Side-chain swaps in an antibody Fv modelled against a RelE/ParE family toxin

The binder covered the N-terminal strand of the target and the two helices that follow it, a surface on which acidic, basic and hydrophobic side chains lie close together. The target was a type II toxin-antitoxin system RelE/ParE family toxin from Rhodospirillales, or possibly one domain of it. No binder was made or assayed; all structures and binding outcomes were computed.

Target sequence: MRITFSPAAQTDLEEIGDAIASDNPSRAISFIQEIRQHCDAIVTAPRAAPERNDLAPGLRMLVHGNYLIFYRILDREIRIERVLHGARNILALLG

Starting Fv: VH: EVQLVESGGGLVQPGGSLRLSCAASGFTLSDYYMHWVRQAPGKGLEWVAKILASAGRTYYADSVKGRFTISADTSKNTAYLQMNSLRAEDTAVYYCSREDAYFPSFYLDYWGQGTLVTVSS VL: DIQMTQSPSSLSASVGDRVTITCRASQDIYDNLAWYQQKPGKAPKLLIYSADRLASGVPSRFSGSRSGTDFTLTISSLQPEDFATYYCQQSSFFGPWTFGQGTKVEIK

Modelled complex:
């Protein structure tokens, strides 16, 4: 089973990275690597993270510092749907 | 079953323009970063540009910035490279390729056969 | 921009030889490095991604490794079909992608 990133999640990471890089380019790179490592760990226990069906059907959520990683379990892949700062309006950004 | 087919190469004079096409099949183009990579005769590979069509994000190598425009038509599942103000050093085989969505490393898992662009007076 | 210095530019080897090709990044790129094989008149083919992970369908005689900013492609026992040009490529999330200059592996 593979980890993949939706187009929206790829854009989320690019926007987060750009924002961090404006003050700390080295930290922007290390943050992206931390997210990669956290997402890779999903493969070992895909169903361990809480379901958030209140936000969208089949959606699961992981916490990474001040950020939330949203994913779905699909037939042959685990797809990261969004990576969002926890202070943002999550319902509007997911809807 | 993933296929990428480039077309639109040919002979063009310096200062001229040319548009390359990359027709994709076997996947939805807008879900992936699509790339152009070129190779001058007898030389190495040079990355040119990439696009994520669903997000409208584009990136260019410094050597082509301001002269080349990467775009996509999602209804035709096709990426394009508009090349303007062509120079002799733009002479190359142009490959389109797909960036796999697998994270943590971005890499080019499928490549087309290439299309030759020759810039000569 | 990140520079990739690939060495050697060419080498001659016999079938059965162990071949080592290196790339050095001008700054830390973590494991964001891929290796490609290209035969004359053909498009490049992915061999290794994430510095040391073998692409699907690639023979196990190919391996990659990383030490800091130094990356190595190893072919443990060279086969006739392995005579080709090899490229490393770094992928930056925030900048342009760059390739090494290439290493041509020729039959001795």
């Amino acid at each position: 089973m593979r980890i993949t990133f939706s187009p929206a999640a790829q854009t989320d990471l690019e926007e987060i990275g750009d924002a961090i890089a404006s003050d700390n380019p080295s930290r922007a790179i290390s943050f992206i690597q931390e997210i990669r490592q956290h997402c890779d760990a999903i493969v070992t226990a895909p169903r361990a993270a809480p379901e958030r069906n209140d936000l969208a059907p089949g959606l699961r959520m992981l916490v990474h510092g001040n950020y939330l990683i949203f994913y779905r379990i699909l037939d042959r892949e685990i797809r990261i749907e969004r990576v969002l700062h926890g202070a943002r309006n999550i319902l509007a950004l997911l809807g | 079953e993933v296929q990428l087919v480039e077309s639109g190469g040919g002979l063009v004079q310096p200062g001229g323009s040319l548009r390359l096409s990359c027709a994709a099949s076997g996947f939805t183009l807008s879900d992936y970063y699509m790339h152009w990579v070129r190779q001058a005769p007898g030389k190495g590979l040079e990355w040119v540009a990439k696009i994520l069509a669903s997000a409208g994000r584009t990136y260019y190598a410094d050597s082509v910035k301001g002269r080349f425009t990467i775009s996509a038509d999602t209804s035709k599942n096709t990426a394009y490279l508009q090349m303007n103000s062509l120079r002799a050093e733009d002479t190359a085989v142009y490959y389109c390729s797909r960036e796999d969505a697998y994270f943590p490393s971005f890499y080019l898992d499928y490549w087309g056969q290439g299309t030759l662009v020759t810039v000569s007076s | 921009d990140i520079q990739m210095t690939q060495s050697p530019s060419s080498l001659s080897a016999s079938v059965g030889d162990r071949v080592t090709i290196t790339c050095r990044a001008s700054q830390d790129i973590y494991d964001n490095l891929a290796w490609y094989q290209q035969k004359p008149g053909k498009a490049p083919k992915l061999l290794i991604y994430s510095a040391d992970r073998l692409a699907s369908g690639v023979p196990s005689r190919f391996s990659g490794s990383r030490s800091g900013t130094d990356f190595t492609l190893t072919i443990s026992s060279l086969q006739p079909e392995d005579f080709a040009t090899y490229y490393c490529q770094q992928s930056s999330f925030f900048g342009p992608w760059t390739f090494g200059q290439g290493t041509k592996v020729e039959i001795k």

Numbering is sequential along each chain and follows no antibody convention. At the start, heavy CDR-H1 and CDR-H2 faced the first helix, including target E14 and D18. CDR-H3 reached between target R2 on the strand and target R36 on the second helix, while light-chain aromatics lay against target L13, I29 and I32. Each round applied swaps to the template, the best design up to that point, and was judged against it.

In round 1, heavy D100G appeared detrimental to predicted binding. The CDR-H3 aspartate had formed a salt bridge with target R2, and the variant could not be placed confidently on the target. Loss of the charge pair may have mattered in this template, as may the flexibility of glycine. The swap was discarded.

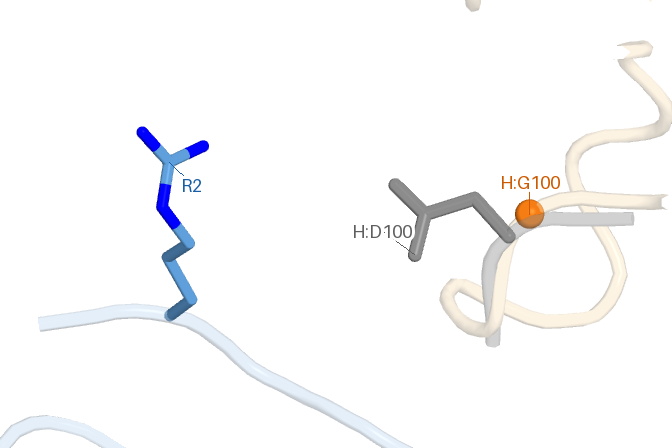
Heavy D100G near target R2, with the old side chain gray, the new one orange and target residues blue. Only one of the repeated predictions is pictured each time, with dashes for its possible hydrogen bonds; some don't hold up in repeat predictions, and the text doesn't count them.

After heavy L52Y + F103L in round 2, the predicted affinity was lower. Heavy L52 in CDR-H2 had rested on target Q10, and heavy F103 in CDR-H3 on target F5 and R36. No reliable pose emerged, so the effects of enlarging one side chain and removing the other's ring could not be separated. Neither swap was kept.

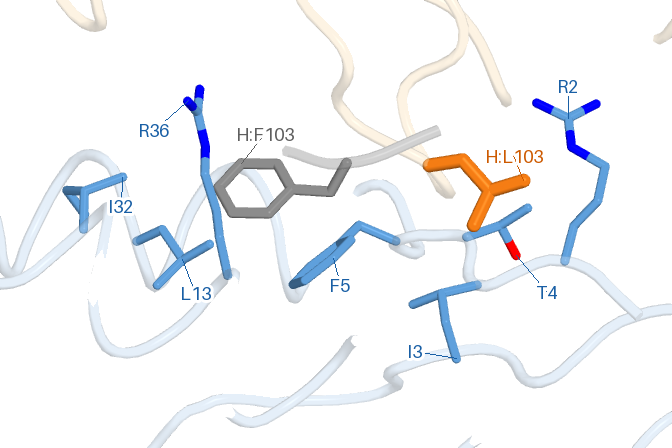
Heavy F103L, laid onto the earlier design's pose, with target residues including F5, L13, I32 and R36.

Following heavy R57E in round 3, the modelled complex showed impaired binding. This CDR-H2 arginine had paired with target E14 and D18. The variant's pose was uncertain, but the likely cause was the loss of a positive charge beside acidic residues, compounded by repulsion. Arginine stayed.

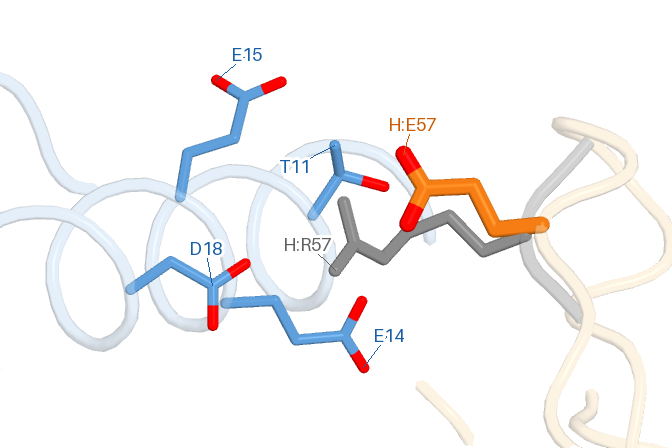
Heavy R57E, laid onto the earlier design's pose, with target T11, E14, E15 and D18.

The heavy A55S variant of round 4 was predicted to lose affinity. The CDR-H2 alanine had only grazed target T11, yet the serine variant found no dependable pose. The contacts did not explain this, and the template was unchanged.

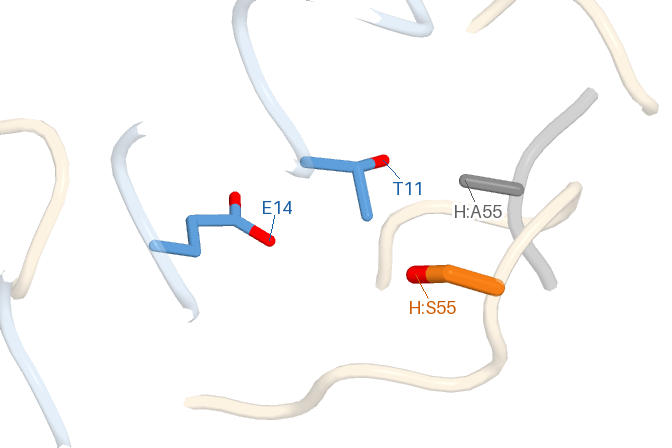
Heavy A55S beside target T11 and E14.

In round 5, heavy A101P + light F93I was computed to be unfavorable. Heavy A101 had sat loosely by the target's strand and Q10, while light F93 in CDR-L3 had covered target L13, E14 and I32. With the variant's placement in doubt, neither the stiffer loop nor the smaller side chain could be singled out. The pair was set aside.

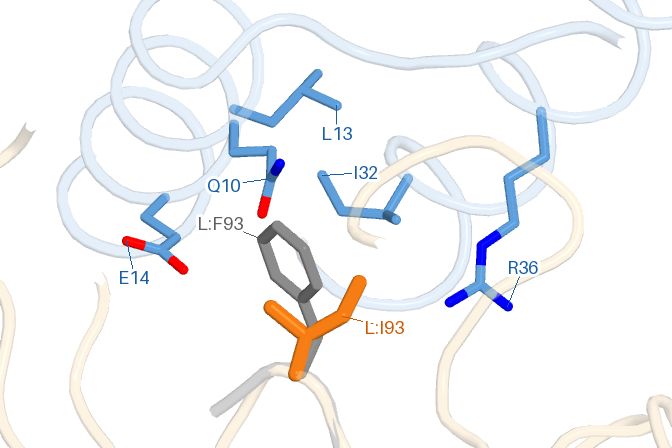
Light F93I, laid onto the earlier design's pose, with target residues including L13, E14 and I32.

The binder with heavy Y33F + D100T, in round 6, was a weaker predicted hit than the template. Phenylalanine lacks the hydroxyl through which heavy Y33 in CDR-H1 had hydrogen-bonded to target E14, and threonine cannot reproduce the salt bridge to target R2. Either loss could have contributed, though no trustworthy pose was obtained. Both swaps were dropped.

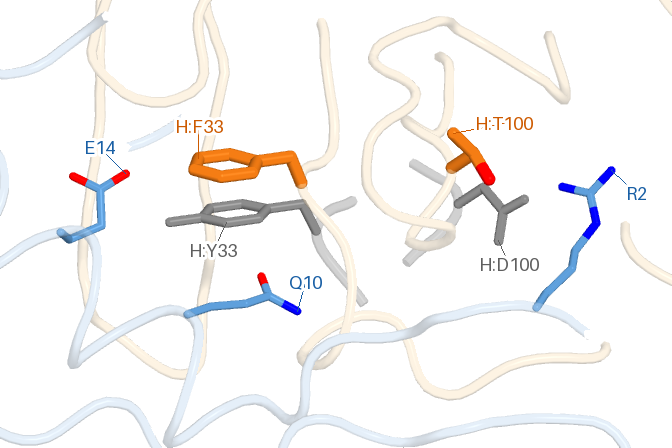
Heavy Y33F + D100T with target R2, Q10 and E14.

In round 7, heavy L52R + Y102G appeared beneficial to predicted binding. Where leucine had simply leaned on target Q10, heavy R52 kept that contact, hydrogen-bonded to target T11 and the backbone of target P7, and formed a salt bridge with target E14. Heavy G102 gave up the tyrosine's packing on target R2 and merely skimmed the strand. A long, basic side chain plausibly suited this polar, acidic helix, although its effect was not isolated. The variant became the template.

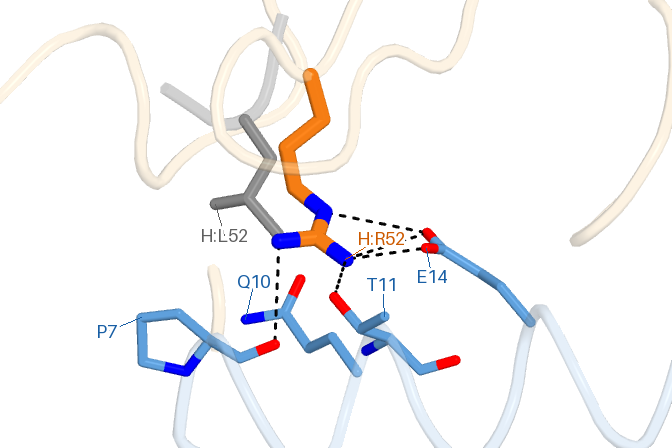
Heavy L52R with target P7, Q10, T11 and E14.

After heavy R57N + light N32T + light R53Y in round 8, the predicted affinity was much lower, and the pose was unreliable. Heavy R57 had bridged target E14 and D18, light N32 had hydrogen-bonded to target R36, and light R53 had scarcely reached target D40. Removing the charge at heavy 57 was a likely contributor, consistent with round 3. None was retained.

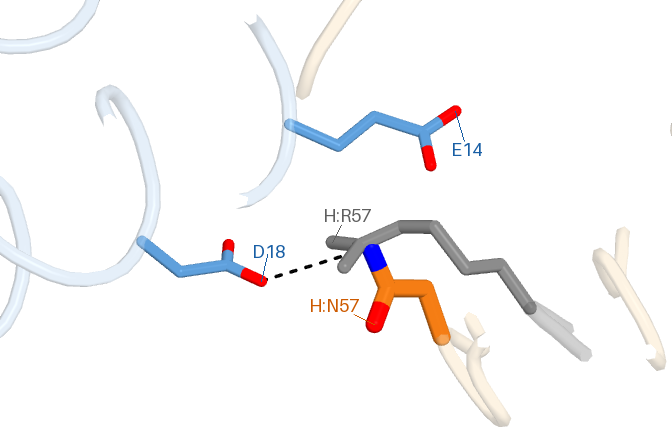
Heavy R57N with target E14 and D18.

Following heavy A101P + heavy P104L + light N32F in round 9, the modelled complex showed greatly improved binding. Heavy P101 settled on target Q10, which alanine had only brushed. Heavy P104 had been in marginal contact with target R36 in this template; leucine packed against target F5, L13 and R36 and made a backbone hydrogen bond to R36. Light F32 in CDR-L1 traded a hydrogen bond to target R36 for packing across target I29, Q33 and R36.

Neighboring contacts changed too. Heavy G102 formed a backbone-to-backbone hydrogen bond with target F5, and heavy F103 lay on target R2 and T4. The heavy D100 salt bridge to target R2 disappeared, so it was not indispensable, as did the contacts of heavy D31 with target P7 and heavy F106 with target R36. Better hydrophobic burial and pairing with the strand probably outweighed these losses. All three swaps were carried forward, with no way to apportion the credit.

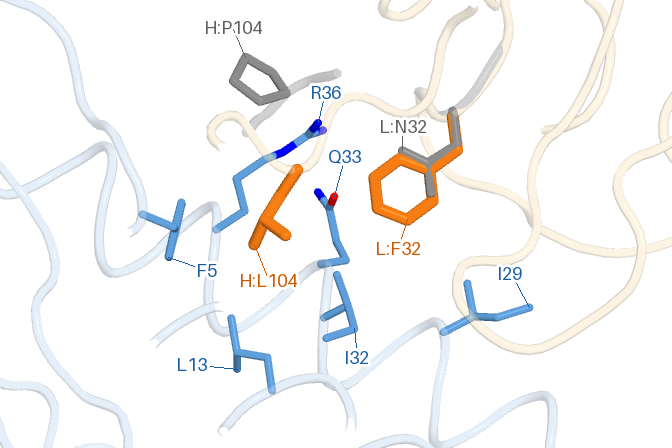
Heavy P104L + light N32F, the old binder laid onto the new pose, with target residues including F5, L13, I29 and R36.

The light F32Y + F93Y variant of round 10 was predicted to lose affinity. Light Y32 still packed on target I29 and R36 and now hydrogen-bonded to target Q33, while light Y93 lost contact with target L13. The new bonds may not have repaid the cost of bringing hydroxyls onto a largely nonpolar patch. Both phenylalanines stayed.

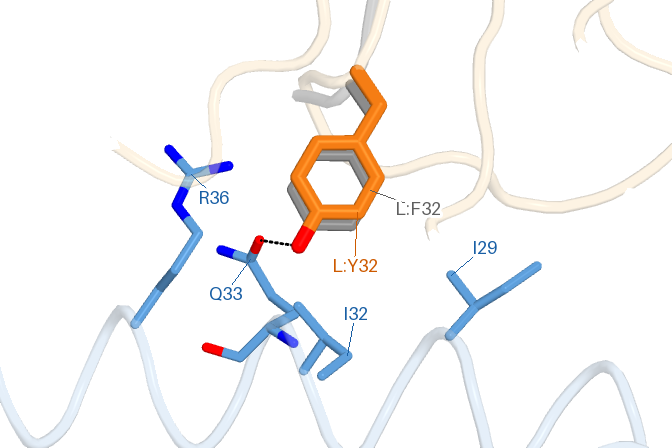
Light F32Y with target I29, I32, Q33 and R36.

In round 11, heavy A55R + heavy R57Y + light F93L was computed to be strongly unfavorable. Heavy R55 packed on target T11 but formed no salt bridge, and heavy Y57 touched target E14 without the former charge pairing to E14 and D18. Light L93 held only target I32, which heavy L104 now also reached, and light Q27 lost a hydrogen bond to target S26. The nearby new arginine apparently could not stand in for heavy R57. The set was rejected.

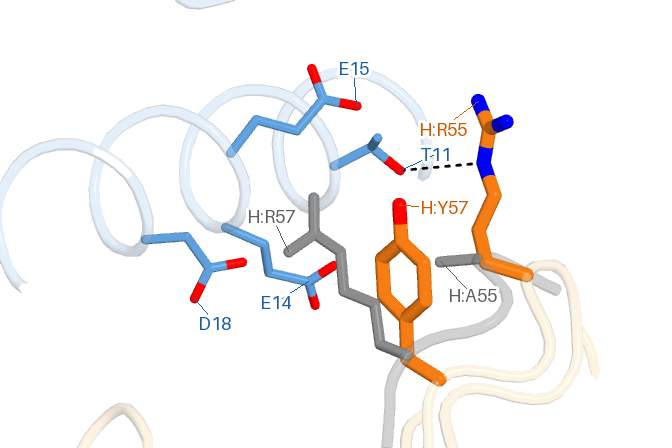
Heavy R57Y + A55R with target T11, E14, E15 and D18.

The binder with heavy S105E, in round 12, was a stronger predicted hit than the template. The CDR-H3 serine had hardly touched target R36, whereas glutamate formed a salt bridge with target R2. This lone swap suggested that an acidic side chain suited the basic end of the site, and it was adopted.

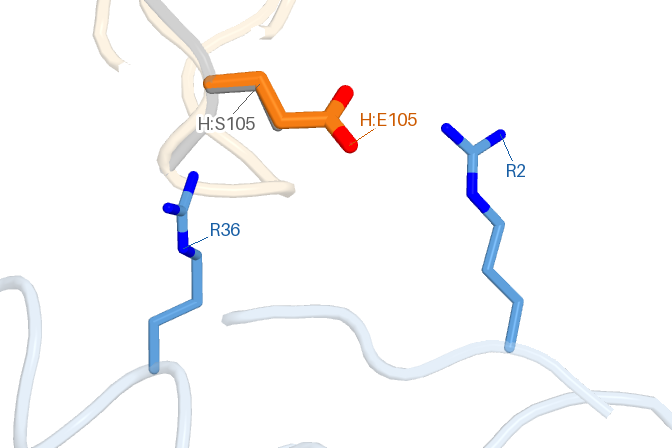
Heavy S105E with target R2 and R36.

In round 13, heavy A55P + light F32Y appeared detrimental to predicted binding. Heavy P55, much like alanine, remained at the fringe of target T11 and E14. Light Y32 packed only on target Q33, giving up target I29 and R36. Added contacts from heavy R52 to target P7 and E14 seemingly did not compensate. Tyrosine at light 32 had again accompanied a decline, though never alone, and the template stood.

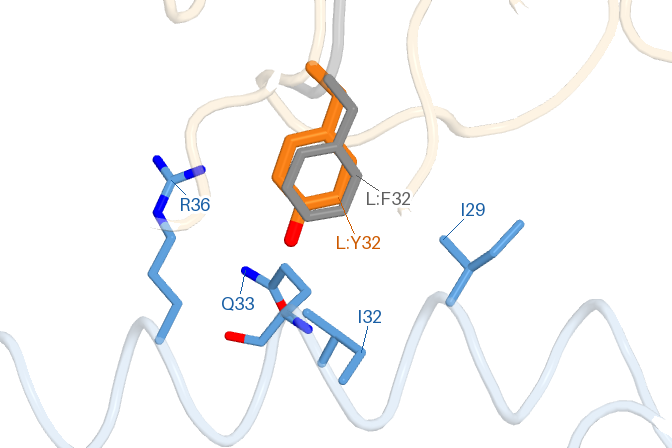
Light F32Y with target I29, I32, Q33 and R36.

After heavy G102S + light F93I in round 14, the predicted affinity was higher. Heavy S102 preserved the backbone hydrogen bond with target F5, while light I93 kept target I32 but released target L13 and E14. These contacts did not account for the gain; serine may have steadied the loop. Both swaps entered the template. Like heavy A101P, light F93I had been part of the unfavorable pair in round 5, suggesting that context mattered.

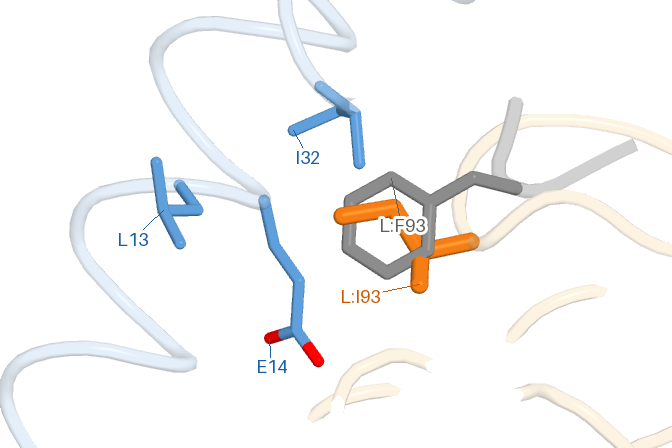
Light F93I with target L13, E14 and I32.

Following heavy F103V + heavy F106L + light Y30L in round 15, the modelled complex showed severely impaired binding. Heavy V103 barely reached target R2, where phenylalanine had covered R2 and T4, and heavy L106 lost its hold on target I32. Light L30 retained the tyrosine's contacts with target I29, S30 and Q33. Heavy L104 shifted from target L13 toward I32, and packing of heavy Y59 on target D18 and light F32 on target R36 lapsed. Shrinking the CDR-H3 aromatics probably loosened the fit. The swaps were discarded.

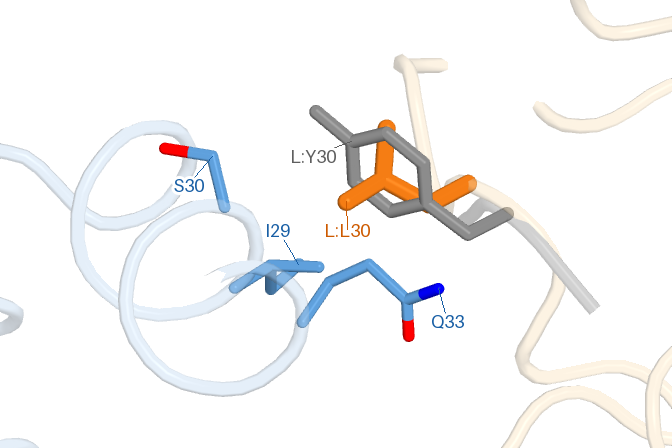
Light Y30L with target I29, S30 and Q33.

The heavy E105A + light F32W variant of round 16 was predicted to lose affinity. In this template heavy E105 no longer bridged target R2 and, like alanine, only grazed target R36. Light W32 added target I32 to the phenylalanine's contacts, but heavy F106 and light F94 both lost that residue. The larger ring may have crowded them out, and the missing negative charge may also have counted. Neither swap was kept.

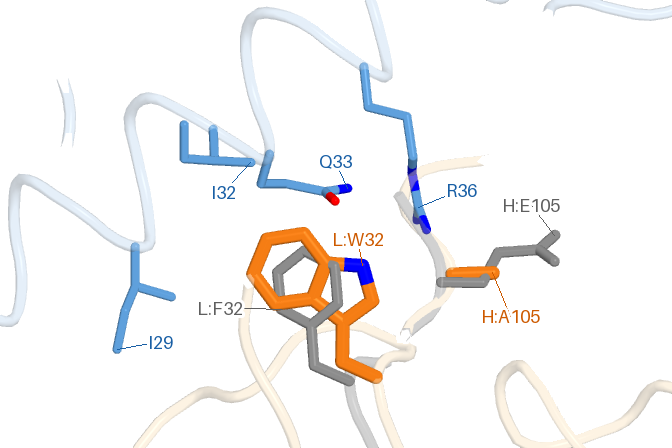
Light F32W + heavy E105A with target I29, I32, Q33 and R36.

In round 17, heavy Y59K + light D31W + light F32Q was computed to be unfavorable. Heavy K59 in CDR-H2 replaced the tyrosine's packing and hydrogen bond to target D18 with a salt bridge. Light W31 forfeited a salt bridge to target R36 and only brushed target Q33 and Q37. Light Q32 sat loosely where phenylalanine had packed, and heavy L104 lost target L13. The new charge pair apparently did not offset these losses, and the template was retained.

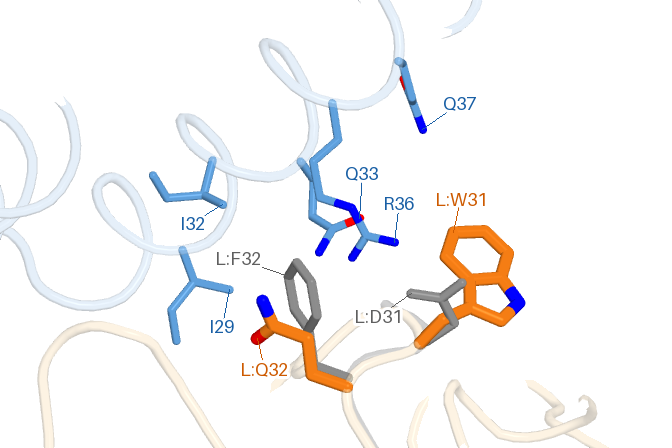
Light F32Q + D31W with target residues including I29, Q33, R36 and Q37.

The best design was the round 14 template, which had a confidently modelled interface and was predicted to bind far better than the start. It carried heavy L52R + A101P + Y102S + P104L + S105E and light N32F + F93I.

Its sequence: VH: EVQLVESGGGLVQPGGSLRLSCAASGFTLSDYYMHWVRQAPGKGLEWVAKIRASAGRTYYADSVKGRFTISADTSKNTAYLQMNSLRAEDTAVYYCSREDPSFLEFYLDYWGQGTLVTVSS VL: DIQMTQSPSSLSASVGDRVTITCRASQDIYDFLAWYQQKPGKAPKLLIYSADRLASGVPSRFSGSRSGTDFTLTISSLQPEDFATYYCQQSSIFGPWTFGQGTKVEIK

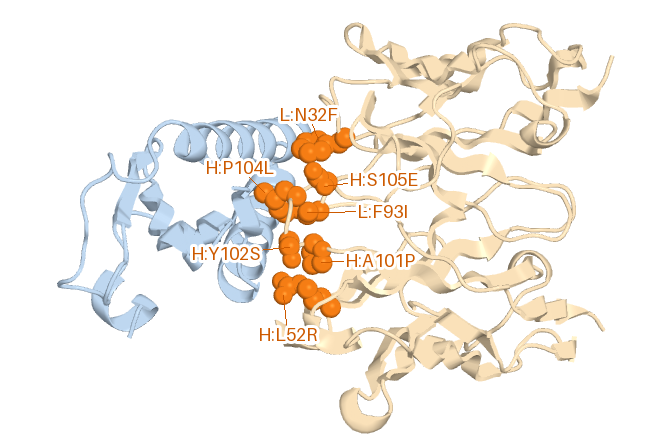
The whole final complex, with the target pale blue, the binder pale orange and side chains that differ from the start as orange spheres.

On the target's first helix, the predictions favored basic side chains and hydrogen-bond donors: heavy R52 and R57 and heavy Y33 and Y59 around target Q10, T11, E14 and D18, with heavy P101 against Q10. Along the strand they favored a small residue at heavy 102, its backbone paired with target F5, and an aromatic at heavy 103 over target R2 and T4. Acidic residues suited the basic end, with light D31 bridging target R36 and glutamate preferred to serine at heavy 105, although its own salt bridge did not persist. The nonpolar patch was best served by heavy L104 on target F5 and L13, light Y30 and F32 on target I29 and Q33, and heavy F106, light I93 and light F94 around target I32.

The predictions argued most consistently against removing the positive charge at heavy 57. They also disfavored replacing heavy A55, shrinking heavy F103 and F106, and putting a more polar or larger side chain in place of light F32, although most of that evidence came from combined swaps.